Minibinder design against a GUN4-like protein

A tryptophan on a surface loop is the landmark of this site on the target, a GUN4-like domain-containing protein from Cyanophyceae. Nearby lie nonpolar strands and further loops. The binder is a helical protein of 85 residues.

Target sequence: MLASHQIARDEDEDYTDLKHLLATHQWQAADRATAYLLLQGAQRELEGWLRPEDIARISIHHLTTLDRLWLEFSGDRFGFSVQKQIWHETEENYTQFGDRIGWRQDDSWLNYSDLTFGLQANLGHLPALPLPVPLGKERVFSFVLGKWRIALLSRQDLPHLC

Starting binder: MTLDEIREEIEELKERLEEGDDVEELIEEAYDLYQEVAKEMQDYGIDEAFADDEEYKKAEKVFEKLWEYAKELAKLYKELEELRQ

A model of the two together, with the target as the first chain:
Amino acid sequence: MLASHQIARDEDEDYTDLKHLLATHQWQAADRATAYLLLQGAQRELEGWLRPEDIARISIHHLTTLDRLWLEFSGDRFGFSVQKQIWHETEENYTQFGDRIGWRQDDSWLNYSDLTFGLQANLGHLPALPLPVPLGKERVFSFVLGKWRIALLSRQDLPHLC
Amino acid sequence: MTLDEIREEIEELKERLEEGDDVEELIEEAYDLYQEVAKEMQDYGIDEAFADDEEYKKAEKVFEKLWEYAKELAKLYKELEELRQ
Repeated sequence: MLASHQIARDEDEDYTDLKHLLATHQWQAADRATAYLLLQGAQRELEGWLRPEDIARISIHHLTTLDRLWLEFSGDRFGFSVQKQIWHETEENYTQFGDRIGWRQDDSWLNYSDLTFGLQANLGHLPALPLPVPLGKERVFSFVLGKWRIALLSRQDLPHLC
Repeated sequence: MTLDEIREEIEELKERLEEGDDVEELIEEAYDLYQEVAKEMQDYGIDEAFADDEEYKKAEKVFEKLWEYAKELAKLYKELEELRQ
């Protein structure tokens, strides 16, 4: 009883909605879809939020697929690898990272609703990965709880742009 | 609001439901409490990424409790919506 060869095709099907959203420039919806896919990859969709240790359970194939999609449809402006390069350039200082990618303004972290959902945003601005709220219509959840984000940026097997 | 205060309000809503209080009022109050919990989670999450490991673990535990309460309130809200129908 082995169906391991079927899993890869199912993963490709799982990205269809995200690809469509990115291709049609629905950046905010694409960001939300990406956050949900990350929860699925960490097997935390029932919990709805991530811990640093949950990041290790996400396959590199899943992460690189998400990154490739964001790079492709943003003209290399958005994606994990863009963010990881900036993380290196800011010497792994999360406040400087936030300033560089535009998650901070006037020495404060922005609310998710105040982000820029378009190509005019700073390099690396997206994906921001908002966590879905239990009732499904609340987006006031802060995305700046950054320990799991730092764990993602720090994955050794996640490439960065040079 | 403190975690204890939130817990107490959730229990009060459940008791009022068992007592047959007005479902429309309970829906509104459950949603309002959910919004307070959601606001607390947003504020609490800001800047914890910069805390040392001990402070982060304290913040993570508080956040986990707030998230549990948000899920409990969402479940209660959905039960109330079904009763209204």

All structures are computer models, and every effect on binding is predicted from them rather than measured. The binder's second and third helices face the target, with binder E60, F63, E64 and W67 gathered around that tryptophan, target W49. Each variant is made from the best design so far, called the template, and compared with it. Substitutions are always in the binder.

Variant 1. Changing G to I at position 45 and Y to F at 77 is predicted to weaken binding greatly. In the template, G45 of helix 2 grazes target V144 and L145, and Y77 of helix 3 rests on target L135. The variant cannot be placed reliably. A branched side chain may not fit where glycine does.

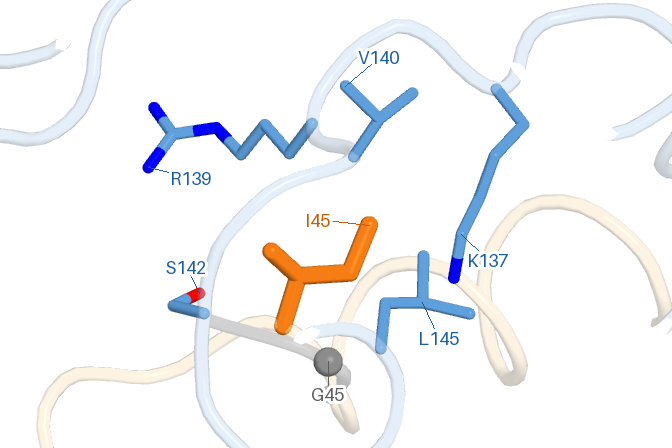
G to I at position 45 near target S142 and L145, with the old side chain gray, the new one orange and target residues blue. These views use one predicted model apiece and draw its polar contacts as dashes; the text follows the consensus of the predictions, so the two can differ.

Variant 2. With Q to Y at position 42, Y to F at 56 and E to M at 60, predicted binding is much weaker. Y42 lies against target F141 and S142 but lacks the glutamine's hydrogen bond to target N111. F56 keeps target P52 and K147. M60 removes a like-charge pairing with target E53, yet loses target R51, while binder A49 leaves target Y94. The lost contacts may outweigh the charge relief.

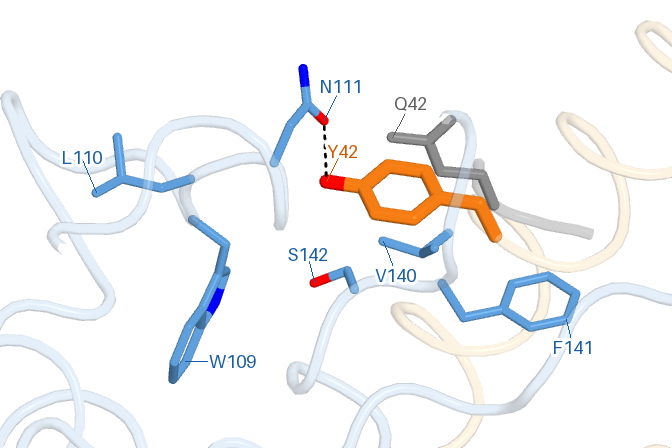
Q to Y at position 42, with target N111, F141 and S142.

Variant 3. F to V at position 50, together with E to W at 64, underperforms badly in silico. The original residues touch target Y94 and W49 respectively, and no dependable pose emerges without them. Valine may be too short to reach the tyrosine, or a second tryptophan may crowd target W49.

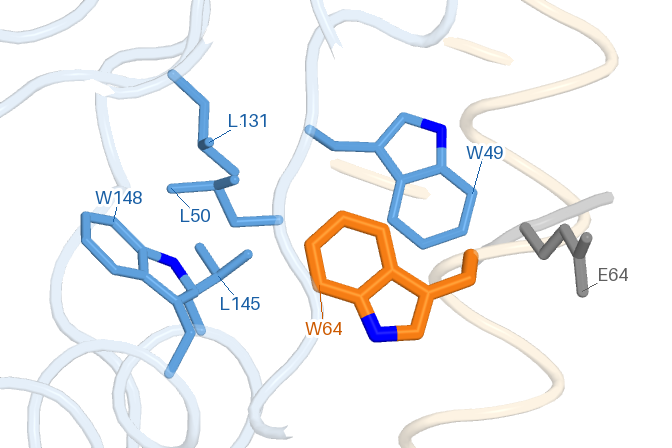
E to W at position 64, with target W49 and L131.

Variant 4. The substitutions E to P at position 48 and E to W at 60 are predicted to weaken binding sharply. Binder E48 leans on target L145, and E60 on target W49 and R51. The variant's placement is uncertain. Proline lacks a backbone NH and could distort helix 2, while tryptophan adds considerable bulk.

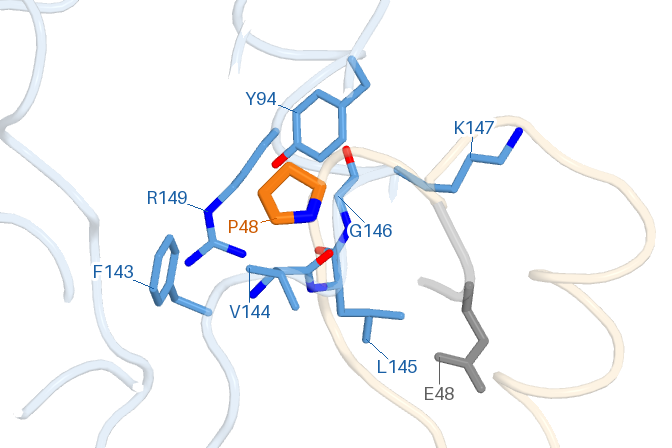
E to P at position 48, overlaid on the template's pose, near target L145 and G146.

Variant 5. For D to N at position 53, F to S at 63 and A to L at 70, predicted binding is far weaker. All are in helix 3: D53 has no lasting contact, F63 covers target W49 and L145, and A70 brushes target P134. No trustworthy complex results, perhaps because serine leaves nonpolar surface uncovered or leucine needs too much room.

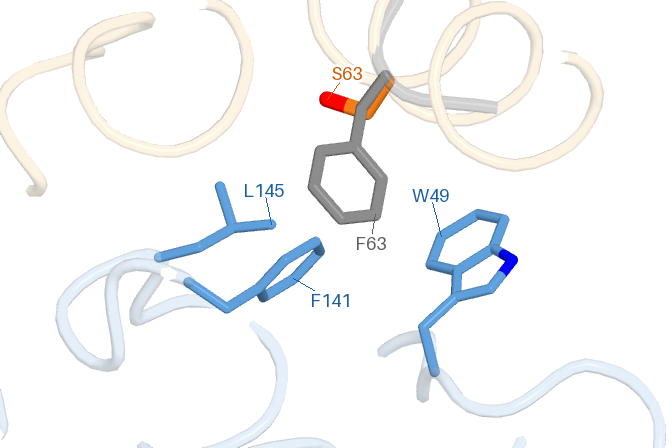
F to S at position 63, overlaid on the template's pose, with target W49 and L145.

Variant 6. Combining Y to F at position 31, F to Y at 50 and E to D at 64 is predicted to weaken binding severely. The template residues meet target L135, Y94 and W49, in that order. The variant has no reliable pose, and the contacts do not explain why such conservative substitutions cost so much.

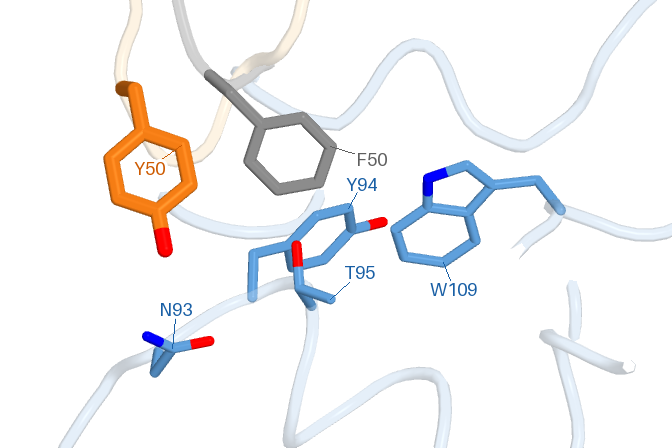
F to Y at position 50, overlaid on the template's pose, beside target Y94 and W109.

Variant 7. With E to M at position 48 and A to S at 74, predicted binding is much stronger. S74 keeps alanine's contacts with target P134 and L135 and adds hydrogen bonds to the backbone of target L135 and G136, including one from its own backbone. M48 trades target L145 for a light touch on target G146 and K147. Binder Y34 gains hydrogen bonds to the backbone of target V133 and P134, while binder K71 leaves P134. A small hydroxyl seems well suited to this exposed backbone, though neither substitution is tested alone. This variant becomes the template.

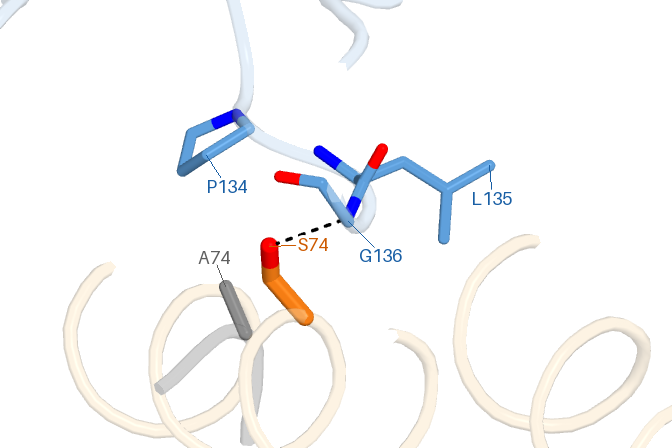
A to S at position 74, with target P134, L135 and G136.

Variant 8. E to S at position 60, F to E at 63 and E to N at 64 together underperform by a wide margin in silico. All three template residues touch target W49, and F63 now also meets target V144. The variant cannot be positioned with confidence. Shorter side chains and a charge replacing a ring probably cover the tryptophan poorly.

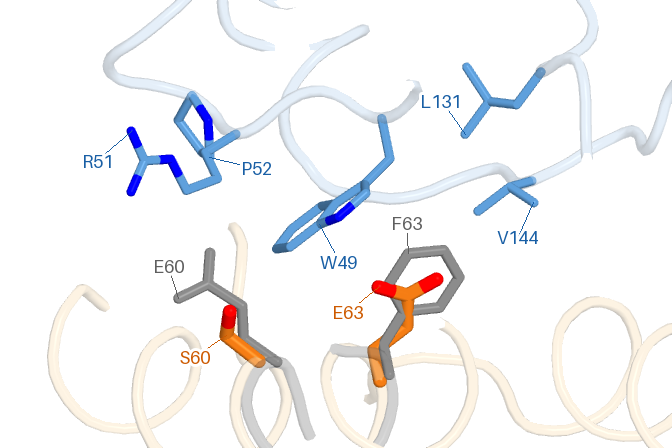
F to E at position 63 and E to S at 60, overlaid on the template's pose, around target W49, R51 and V144.

Variant 9. Substituting M to L at position 41 and Q to N at 42 is predicted to weaken binding greatly. L41 loses methionine's contact with target V133. N42 only skims target F143, whereas glutamine hydrogen-bonds to target N111 and the L110 backbone. Binder Y34 also loses its hydrogen bonds, although binder K71 gains contacts. Shortening both side chains may loosen helix 2 from the target.

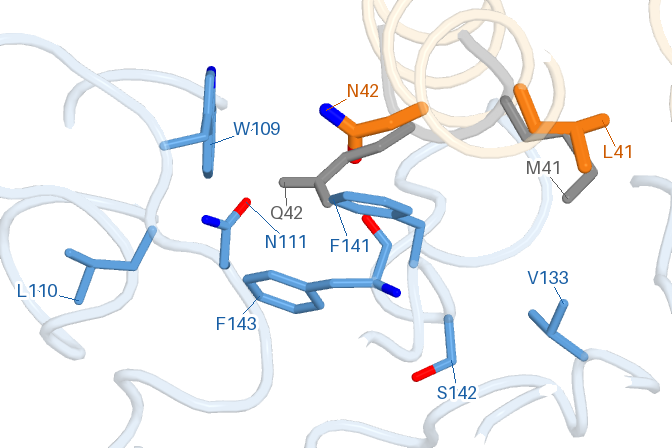
Q to N at position 42 and M to L at 41, with target L110, N111, V133 and F143.

Variant 10. With F to Q at position 50, F to Y at 63 and E to N at 64, predicted binding is far weaker. Binder F50 sits against target Y94 and W109, while the other two adjoin target W49. The modelled arrangement is unreliable, possibly because polar groups now intrude on both aromatic patches.

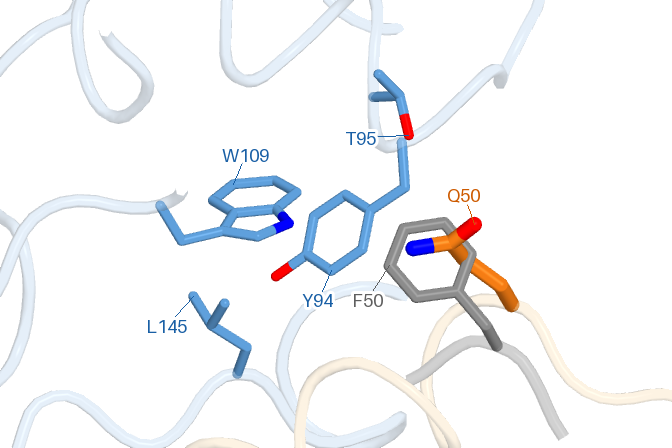
F to Q at position 50, with target Y94 and W109.

Variant 11. W to D at position 67, paired with S to L at 74, underperforms heavily in silico. Binder W67 spans target G48, W49 and L131 through P134, and hydrogen-bonds to the backbone of target E47. Aspartate cannot supply that surface, and leucine lacks the hydroxyl of S74. Either loss could explain why no credible pose is found.

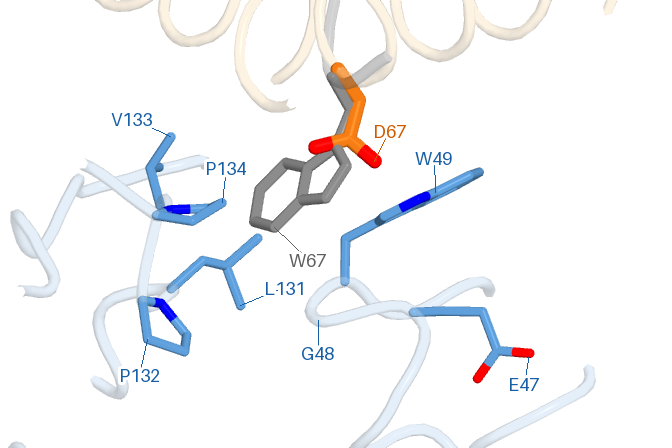
W to D at position 67, overlaid on the template's pose, among target E47, W49 and L131 to P134.

Variant 12. The set A to Y at position 49, F to Q at 63 and W to F at 67 is predicted to weaken binding markedly. Binder Y49 hydrogen-bonds to the backbone of target Y94 and reaches target I150, but binder F50 loses both aromatic partners and G45 loses a backbone hydrogen bond to target G146. Q63 hardly meets target W49. F67 retains target G48, W49 and V133 but, lacking the indole NH, drops the bond to target E47. The gains apparently cannot offset these losses.

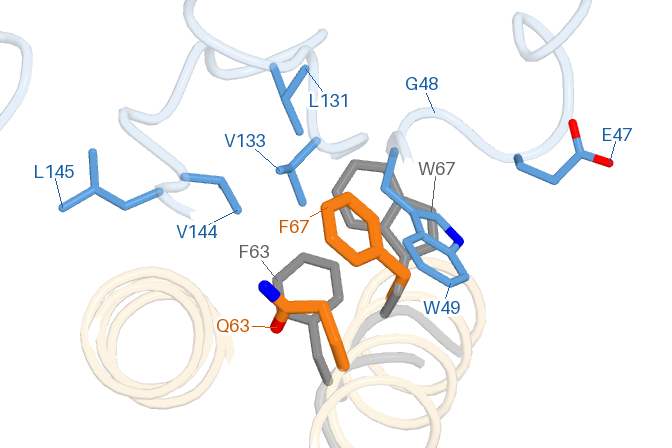
W to F at position 67 and F to Q at 63, with target E47, W49, V133 and V144.

Variant 13. With Y to F at position 34, M to E at 48 and K to E at 78, predicted binding is essentially unchanged. F34 loses both hydrogen bonds but stays against target V133, L135 and V140. Binder E48 hydrogen-bonds to the backbone of target K147, and E78, like the lysine, touches target G136 and K137. Gains and losses may cancel. Since position 48 reverts here, the result hints that S74 matters more in variant 7. The template stays.

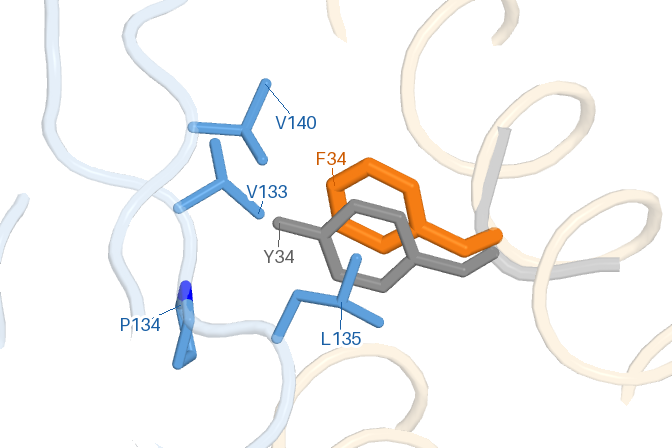
Y to F at position 34, with target V133, P134, L135 and V140.

Variant 14. Changing F to L at position 63, S to G at 74 and K to Y at 78 underperforms strongly in silico. L63 leaves target W49 and scarcely reaches target V144. G74 keeps only the bond between its backbone and that of target G136, and Y78 touches the same residues as lysine. The two smaller side chains probably leave gaps.

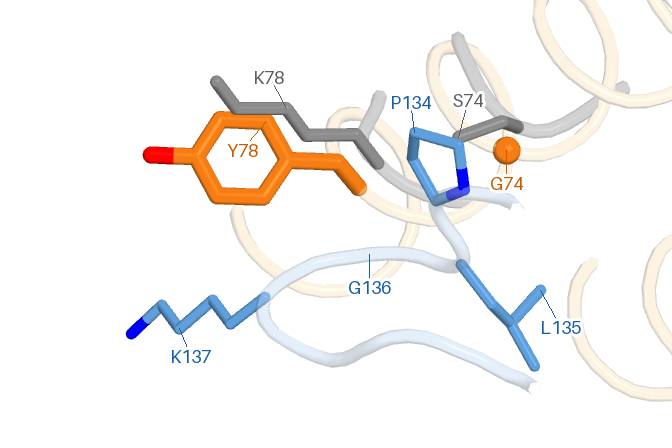
S to G at position 74 and K to Y at 78, beside target P134 to K137.

Variant 15. For M to Q at position 48, A to I at 49 and A to Y at 51, predicted binding is much weaker. Q48 remains peripheral, and Y51, in a loop, keeps its backbone hydrogen bond to target K147. Binder I49 adds target I150 and a backbone bond to K147, but binder F50 loses target Y94. As in variant 12, bulk at position 49 may displace the neighboring ring.

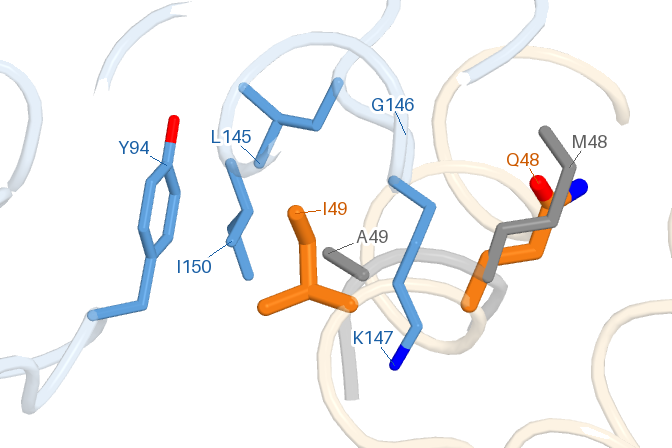
A to I at position 49 and M to Q at 48, with target Y94, K147 and I150.

Variant 16. A to L at position 38, Q to N at 42 and K to N at 78 together are predicted to strengthen binding. Where alanine just grazes target S142, L38 lies against target V133 and V140, plausibly filling a nonpolar gap. N42 exchanges hydrogen bonds with target L110 and N111 for one with S142, and N78 keeps target G136 but not K137. N42 also appears in variant 9, so its value may depend on its neighbors. All three substitutions enter the template.

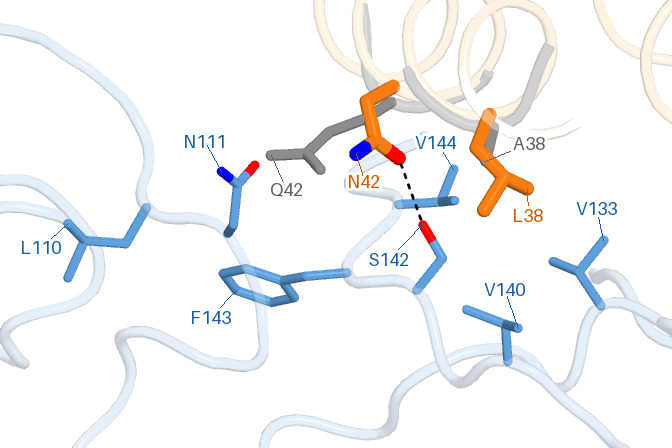
Q to N at position 42 and A to L at 38, with target N111, V133, V140 and S142.

Variant 17. With Y to F at position 34, F to Y at 63 and E to K at 64, predicted binding is far weaker. F34 no longer holds target V133 to L135, neither Y63 nor K64 stays on target W49, and binder M41 loses V133. Because F34 is tolerated in variant 13, the substitutions beside the tryptophan are the likelier cause.

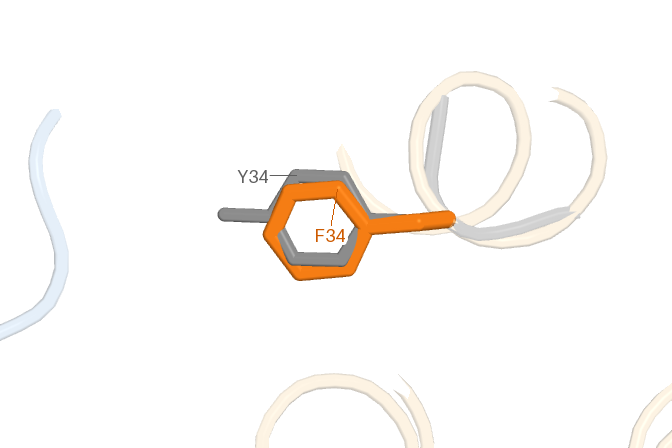
Y to F at position 34, with the old binder overlaid on the new pose.

The best design overall is variant 16, with a confidently modelled interface and much stronger predicted binding than the start. It carries L38, N42, M48, S74 and N78.

Final binder: MTLDEIREEIEELKERLEEGDDVEELIEEAYDLYQEVLKEMNDYGIDMAFADDEEYKKAEKVFEKLWEYAKELSKLYNELEELRQ

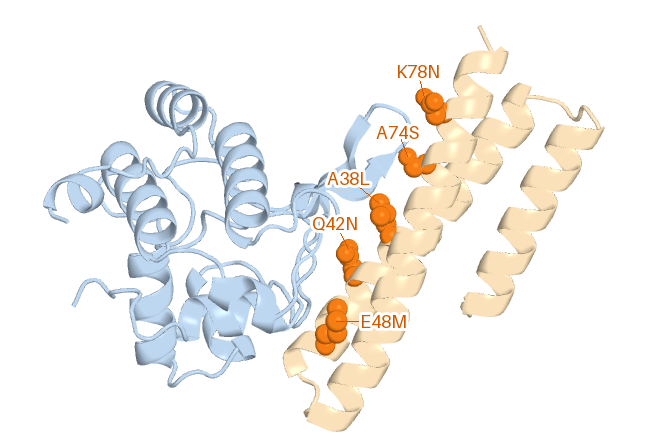
The final complex, with the target pale blue, the binder pale orange and side chains that differ from the start as orange spheres.

The predictions favor broad aromatic cover of target W49, from binder F63 and W67, with glutamates retained at 60 and 64 and the indole NH bonded to the backbone of target E47. Binder F50 serves target Y94 and W109. Along target V133 to V140, the models favor an aromatic ring at binder position 34, nonpolar M41 and L38, and a small hydrogen-bonding serine at 74. Binder G45 and A49 appear best kept small beside target L145 and G146, while positions 48 and 78 tolerate some variety.

The models argue against shrinking or adding polarity to the rings at 50, 63 and 67, adding bulk at 45 or 49, and putting proline in helix 2. Every variant combines substitutions, so these single-position preferences remain inferences.